# Fitting a minibinder to a prefoldin subunit

This site on a subunit of tubulin prefoldin from Pezizomycotina posed a mixed chemical problem. An extended strand offered backbone hydrogen bonds, while long helices presented greasy side chains among polar and charged ones. A binder had to cover the former side chains without leaving the latter short of partners. All structures and binding effects described here were computed, not measured.

Target sequence: MSKAPASSPKQQTLDLSTLSIQNLSAVKKQLDEELEHLTASFQKLRAAQAKFKECVKAIQNGVNPGVEGKTILIPLTQSLYVPGTLEDPGNVLVDVGTGYYVEKTTEKAIAFYNDKIKTVGNNLDDLEKIITQKTQNVKVVEDVLRQKVLQANAATSTS

Starting binder sequence: GPPSIPVDEKGLEEDLSGLSPEDQRAKLLRQYLRFQSYKALKKAFKNMGFDTSEAERPFPLNQ

Folding the sequences together gives this model.
Amino acid sequence: MSKAPASSPKQQTLDLSTLSIQNLSAVKKQLDEELEHLTASFQKLRAAQAKFKECVKAIQNGVNPGVEGKTILIPLTQSLYVPGTLEDPGNVLVDVGTGYYVEKTTEKAIAFYNDKIKTVGNNLDDLEKIITQKTQNVKVVEDVLRQKVLQANAATSTS
Amino acid sequence: GPPSIPVDEKGLEEDLSGLSPEDQRAKLLRQYLRFQSYKALKKAFKNMGFDTSEAERPFPLNQ
């Protein structure tokens, strides 16, 4: 008894010219909606990556052993700052997800955020590939849909 | 070549009986495209520790 060979799943192709105008229109609408959501999600992930990069910069520039006891400005609101000092500049609290914070050395915190930056970068690359593929799919569907509409109009306008 | 889109049936569970051959092909294509988008978003949000419900909301698998 032989199992199917293992490796890649077989991918079929579907000839869009076999679909009706109604079905092609539904496919195009769905692709447009998916692209809008994928693009919005891509931008949310880019913003998250930029935030992690800012966290690394903030740690490198403002939280190190040399700033212990120095007066710094602590924001109470976006527009109001008070003088204060860092009590333990060698440690920071890191949001590890869903509101949990863990105390880490600055070195470990930087490593944590750099790992997140790398992971988000990989996710952005993957999403970009899917967005590119779907954009091409929209163009193909639009071309077929346009041809079918022209053919239908020509058929109804002849004698 | 002919205007076509690849379709991978893995992970699709929709019952296609009772549909014309054209409607079966169209439904399979739409489900594949939707599942592809869902998988990509779910993976991206899960790896970040974000809530994956945002990835599921706009792509219901049963439509």
């Amino acid at each position: 008894m032989s199992k199917a060979p293992a490796s890649s799943p077989k991918q079929q192709t579907l000839d869009l010219s076999t679909l009706s105008i109604q079905n092609l229109s539904a496919v195009k609408k769905q692709l447009d909606e998916e692209l809008e959501h994928l693009t919005a999600s891509f931008q949310k992930l880019r913003a998250a990556q930029a935030k992690f990069k800012e966290c690394v910069k903030a740690i490198q520039n403002g939280v190190n052993p040399g700033v212990e006891g120095k007066t710094i400005l602590i924001p109470l609101t976006q527009s109001l700052y008070v003088p204060g000092t860092l009590e333990d500049p060698g440690n920071v609290l890191v949001d590890v997800g869903t509101g949990y914070y863990v105390e880490k050395t600055t070195e470990k915190a930087i490593a944590f955020y750099n790992d997140k930056i790398k992971t988000v970068g990989n996710n952005l690359d993957d999403l970009e590939k899917i967005i590119t593929q779907k954009t091409q799919n929209v163009k193909v569907v639009e071309d077929v849909l346009r041809q079918k509409v022209l053919q239908a109009n020509a058929a109804t306008s002849t004698s | 070549g002919p205007p076509s889109i690849p379709v991978d049936e893995k992970g699709l569970e929709e019952d296609l009986s009772g549909l014309s051959p054209e409607d079966q092909r169209a439904k399979l294509l739409r489900q594949y495209l939707r599942f592809q988008s869902y998988k990509a978003l779910k993976k991206a949000f899960k790896n970040m520790g974000f809530d994956t419900s945002e990835a599921e909301r706009p792509f219901p698998l049963n439509q």

The 63-residue binder met the target with a short strand, a long main helix and a small second helix. A script chose the edits, and each mutant was built from the running best and compared with it. Residues belong to the binder unless assigned to the target.

## The strand and the main helix

The first mutant was S4N/E22Q/R34P. On the strand, S4 only grazed target residues T13 to L16. On the main helix, E22 hydrogen-bonded to target S20 and N23, while R34 bonded to target Q30 and, through its backbone, to target E34. The result was a far poorer predicted binder that could not be placed reliably on the target. Proline lacks an amide hydrogen and disrupts helices, making R34P a plausible cause, though it was not tested alone.

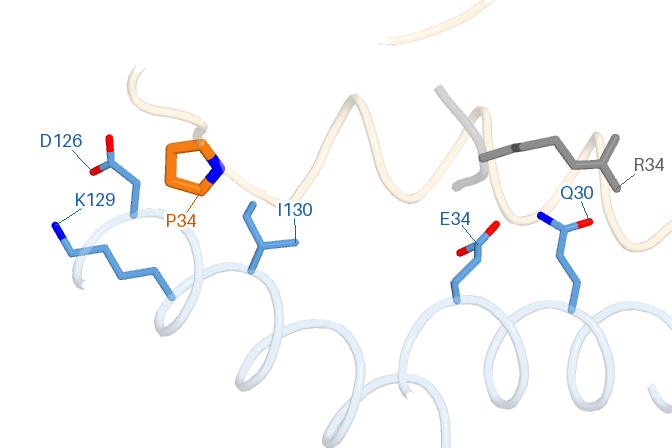
R34P is shown near target Q30, E34 and I130, with the mutant laid onto the earlier pose, the old side chain gray, the new one orange and target residues blue. The close-ups each come from a single predicted structure, whose polar contacts are dashed; the text follows the consensus of the predictions, so the two can differ.

Y32L replaced a main-helix tyrosine that hydrogen-bonded to target Q11. This mutant was a poorer predicted binder. Leucine made no lasting target contact, and Q36 lost its contacts with target I130 and Q133, although L29 and M48 gained some packing. The tyrosine's reach and hydroxyl probably helped tie the helix to the target's strand.

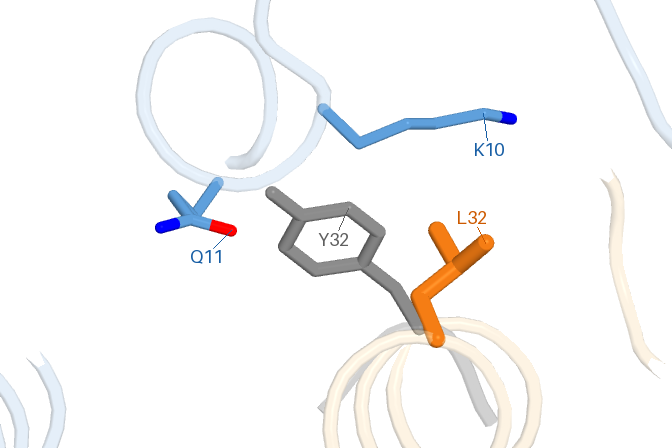
Y32L is shown beside target K10 and Q11.

I5T/E22K altered both strand and helix. I5 had paired its backbone with target L14 and rested against target L16 and N137, while E22 had engaged target L19, S20 and N23. Together the edits gave a far poorer predicted binder, with no dependable bound arrangement. Threonine offers less nonpolar surface, and lysine cannot accept hydrogen bonds as glutamate does, so either change could have contributed.

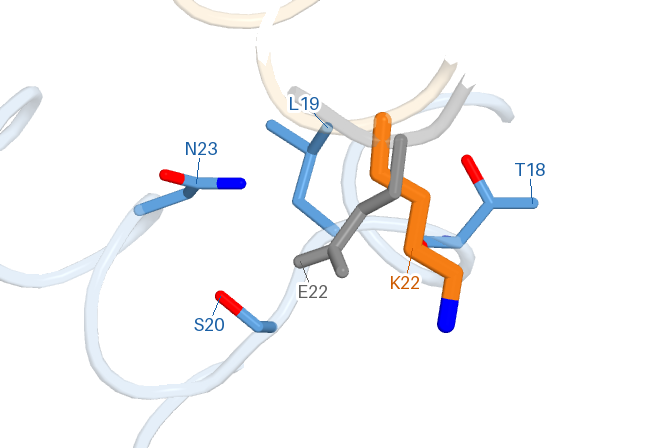
E22K is shown with target T18, L19, S20 and N23.

R25Y put an aromatic ring on the main helix, where arginine had touched target L14 and hydrogen-bonded to target T18. It made a poorer predicted binder. Tyrosine lay against target L14 and L19, but the bonds to target T18 disappeared, as did the backbone bond between I5 and target L14. The rigid ring may have disturbed the neighbouring strand pairing.

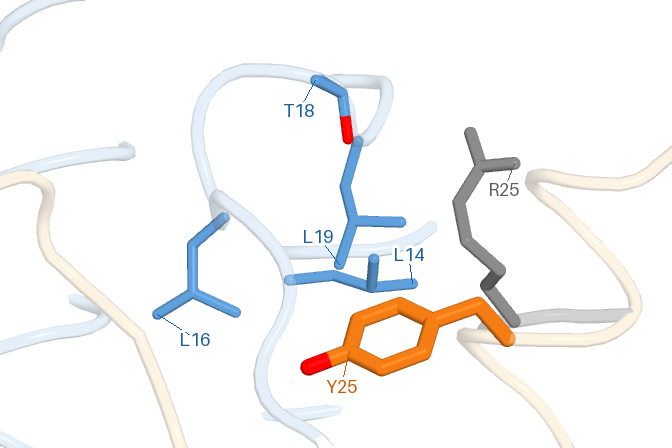
R25Y is shown among target L14, L16, T18 and L19.

R30Q changed a helix arginine that lay across target A26, V27 and Q30. The mutant was about as good a predicted binder as the running best, which remained the starting design. Glutamine lost touch with target A26, kept the other contacts and added a side-chain hydrogen bond to target Q30. A positive charge seemed unnecessary here.

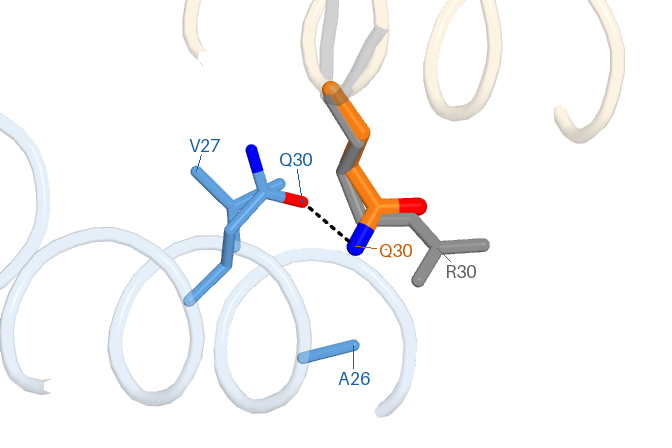
R30Q is shown against target A26, V27 and Q30.

I5N/R30K/F59R edited the strand residue paired with target L14, the arginine over target V27, and a loop phenylalanine resting on target E34 and H37. A far poorer predicted binder resulted, and its position on the target was uncertain. Since lysine resembles arginine, the loss of two hydrophobic side chains seemed the likelier cause, but the effects could not be separated.

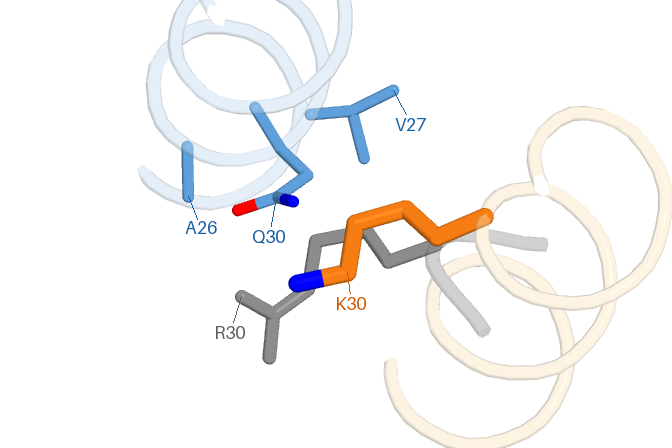
R30K is shown near target A26, V27 and Q30.

L29K introduced a charge where a main-helix leucine had packed against target V27. This edit alone produced a far poorer predicted binder, for which no trustworthy complex emerged. Target L14, L16 and L19 also lay nearby, so lysine would probably have had to shed water in a greasy patch without a compensating partner.

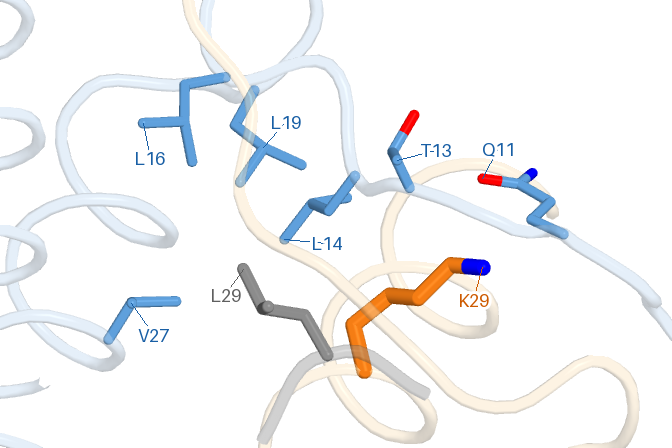
L29K is shown with nearby target residues including L14, L16, L19 and V27.

R25N shortened the side chain that reached target L14 and T18. As a predicted binder, this mutant was about level with the running best and was not kept. Asparagine still touched target L14 but made no bond to target T18, and the strand pairing survived. This suggested that tyrosine's earlier cost came from its bulk or shape more than from the missing hydrogen bonds.

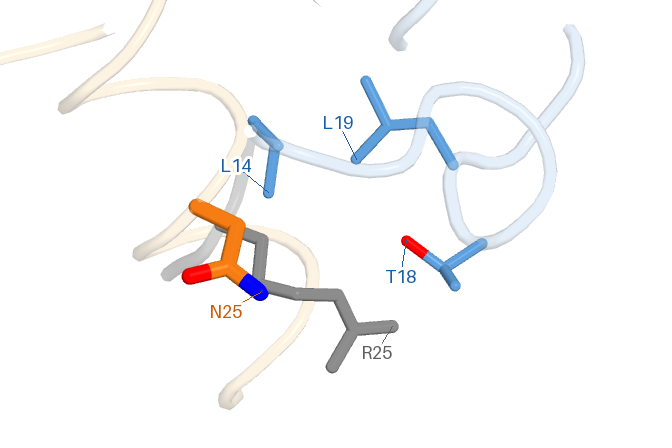
R25N is shown beside target L14, T18 and L19.

## The second helix

P58L replaced a proline that sat against target H37. The mutant was a better predicted binder and became the running best. Leucine touched the same histidine, F59 gained contact with target L38, and L41 shifted from target H37 and L38 to target S41. A larger nonpolar side chain on a less constrained backbone may have let this end settle more comfortably.

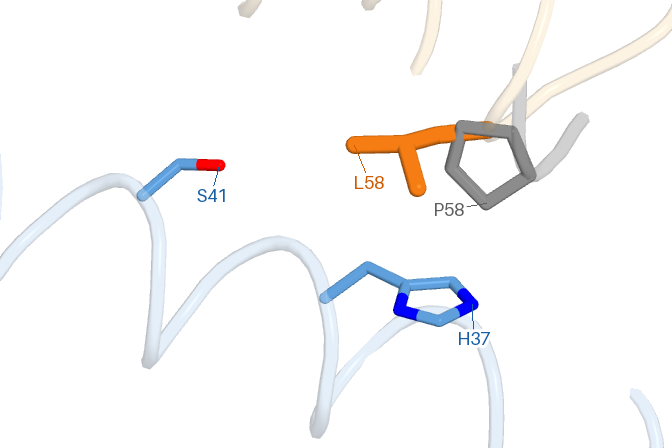
P58L is shown with target H37 and S41.

## Along the target's strand and helical face

K10R/R25M/R30H changed a loop lysine with no steady partner, the arginine bonded to target T18, and the arginine on target V27 and Q30. It gave a comparable predicted binder and was not carried forward. R10 touched target P9, M25 met target L14, and H30 covered target A26, V27 and Q30 while preserving the hydrogen bonds there. Both helix positions appeared to accept varied chemistry, although opposing effects could have cancelled.

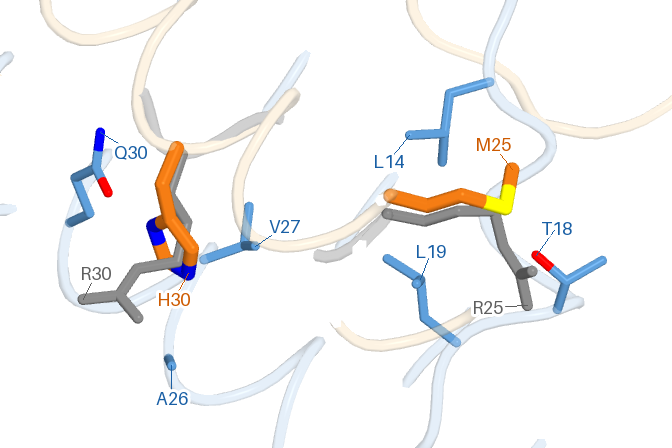
R30H and R25M are shown with target L14, T18, L19, A26, V27 and Q30.

In P6T/F45Y, the old strand proline had touched target Q11, and the old main-helix phenylalanine had lain against target S41 and L45. The pair made a better predicted binder, and both edits joined the running best. T6 hydrogen-bonded to target T13, Y45 bonded to target S41, and E9 gained a backbone bond with target K10. Threonine suits strands and may have extended the pairing, while tyrosine added a polar partner without giving up the ring. Neither edit could be credited separately.

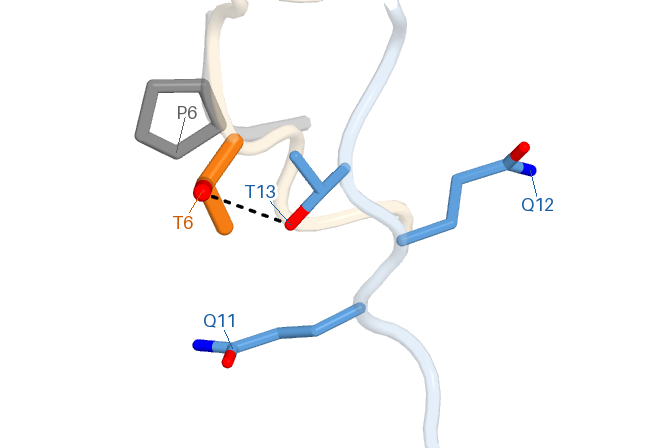
P6T is shown alongside target Q11, Q12 and T13.

E22Q removed the charge from the glutamate facing target L19, S20 and N23. The mutant was neither a clearly better nor a clearly poorer predicted binder, so E22 stayed. Glutamine reproduced the contacts, suggesting that hydrogen bonding mattered more than charge. Although the background differed, this also made E22Q a less likely explanation for the first mutant's decline.

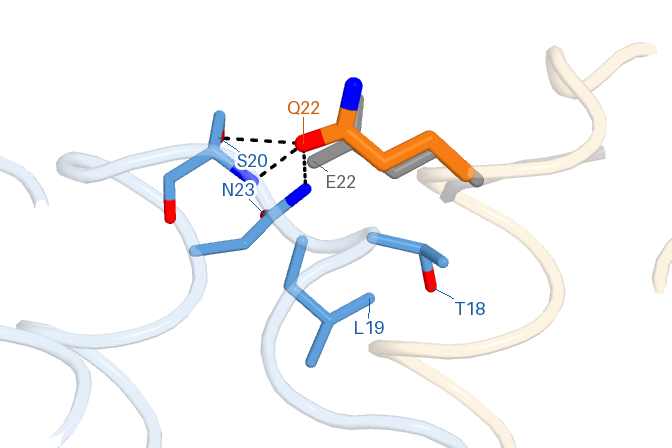
E22Q is shown near target T18, L19, S20 and N23.

E22D/R25S shortened that same glutamate along with the arginine contacting target L14 and T18. This was a similar predicted binder, leaving the running best unchanged. Aspartate kept the bonds to target S20 and N23, whereas serine merely brushed target L14 and L19. A shorter acceptor apparently sufficed at position 22, and position 25 again seemed not to need a long side chain.

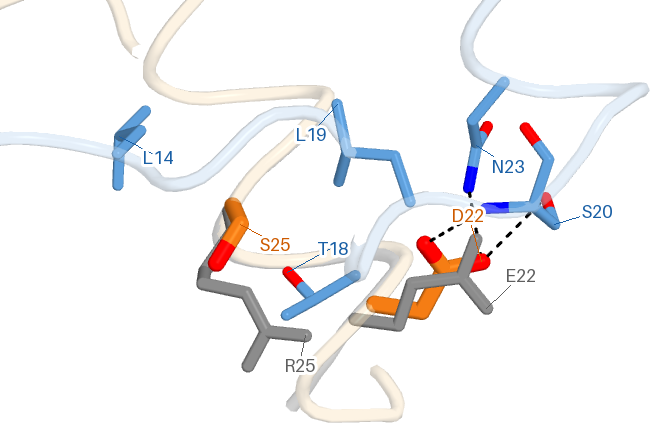
E22D and R25S are shown with target L14, T18, L19, S20 and N23.

V7I/R34I/M48A spanned the interface. V7 had paired with target Q12 and touched target L14, R34 had bonded to target Q30, and M48, at the far end of the main helix, had nestled among target L45, F52 and V120. The combination was a better predicted binder, and all three edits were carried forward.

I7 kept valine's contacts, I34 made a backbone hydrogen bond to target E34, and A48 scarcely reached methionine's former partners. Nearby, L41, A44 and N47 gained contacts with target S41, L45 and K116, respectively, while K43 lost its salt bridge to target D126. The smaller alanine may have let the helix reseat, but these mixed changes did not single out a cause.

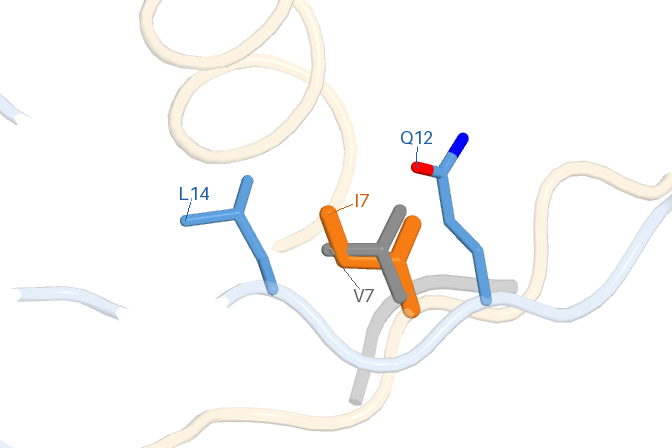
V7I is shown beside target Q12 and L14.

S4M/I34S replaced the serine that skimmed the target's strand and the isoleucine whose backbone bonded to target E34. The mutant was a poorer predicted binder and was set aside. M4 packed against target T13 and D15, and S34 kept the backbone bond, but D8 lost target Q11 and F59 lost target H37. Serine's weaker preference for helices may have mattered, though the contacts gave no clear explanation.

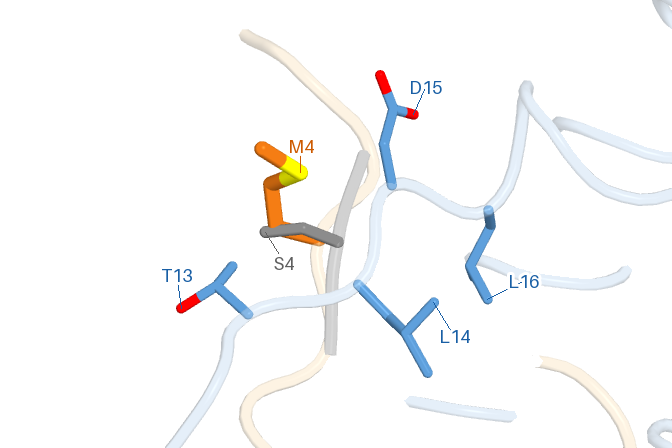
S4M is shown with target T13, L14, D15 and L16.

I5R/I7S exchanged two strand isoleucines for polar residues. They had paired with target L14 and Q12, respectively, and between them packed against target L14, L16 and N137. The mutant was roughly as good a predicted binder as the running best and did not replace it. Neither new residue held a steady contact, and P3 and T6 also lost their partners. The contacts did not explain why this cost so little, though the helices may by then have carried the interface.

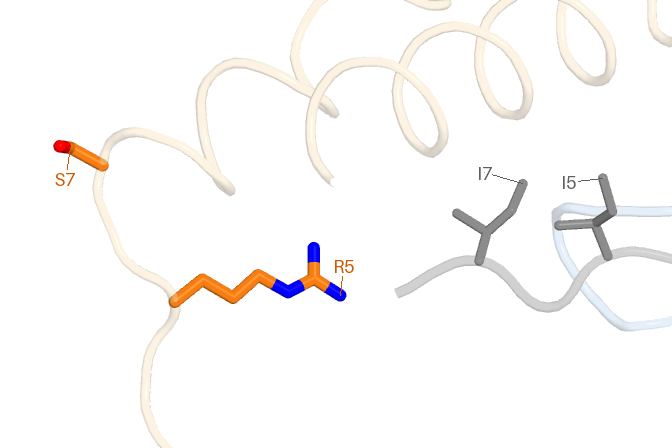
I5R and I7S are shown with the old binder laid onto the new pose and no target residue close enough to be drawn.

## The whole interface

The best design overall carried P6T/V7I/R34I/F45Y/M48A/P58L. It was a far better predicted binder than the start, with a confidently modelled interface.

Final binder sequence: GPPSITIDEKGLEEDLSGLSPEDQRAKLLRQYLIFQSYKALKKAYKNAGFDTSEAERLFPLNQ

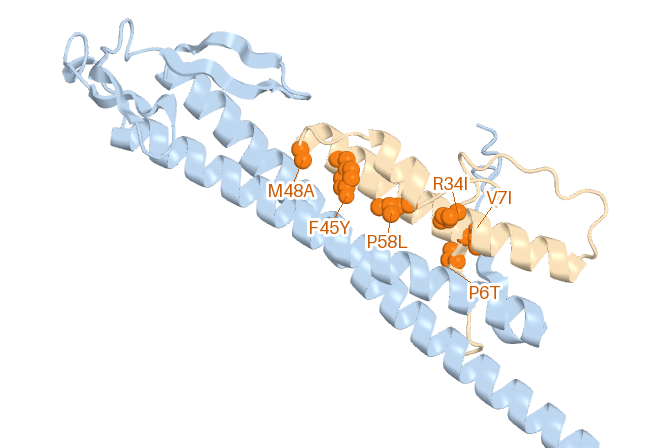
The final complex is shown with the target pale blue, the binder pale orange and side chains that differ from the start as orange spheres.

The clearest preferences came from single edits. The predictions favored nonpolar leucine over lysine at position 29 against target V27, tyrosine over leucine at 32 near target Q11, and leucine over proline at 58 against target H37. Position 22 accommodated the hydrogen-bond acceptors glutamate, glutamine and aspartate beside target S20 and N23. Positions 25 and 30 were permissive, apart from tyrosine at 25. L33, Q36 and S37 also lined the modelled interface but were never varied.

As groups, the predictions favored hydroxyl-bearing T6 and Y45 opposite target T13 and S41, and isoleucines at 7 and 34 with a small alanine at 48. They disfavored combinations containing proline or serine at 34, lysine at 22 or arginine at 59. Polar residues at 5 accompanied large losses in the starting design, yet arginine was tolerated there later, so the strand's importance remained uncertain. Overall, the predictions favored an unbroken main helix, nonpolar side chains at 29 and 58, and hydrogen-bonding groups within reach of the target's polar residues.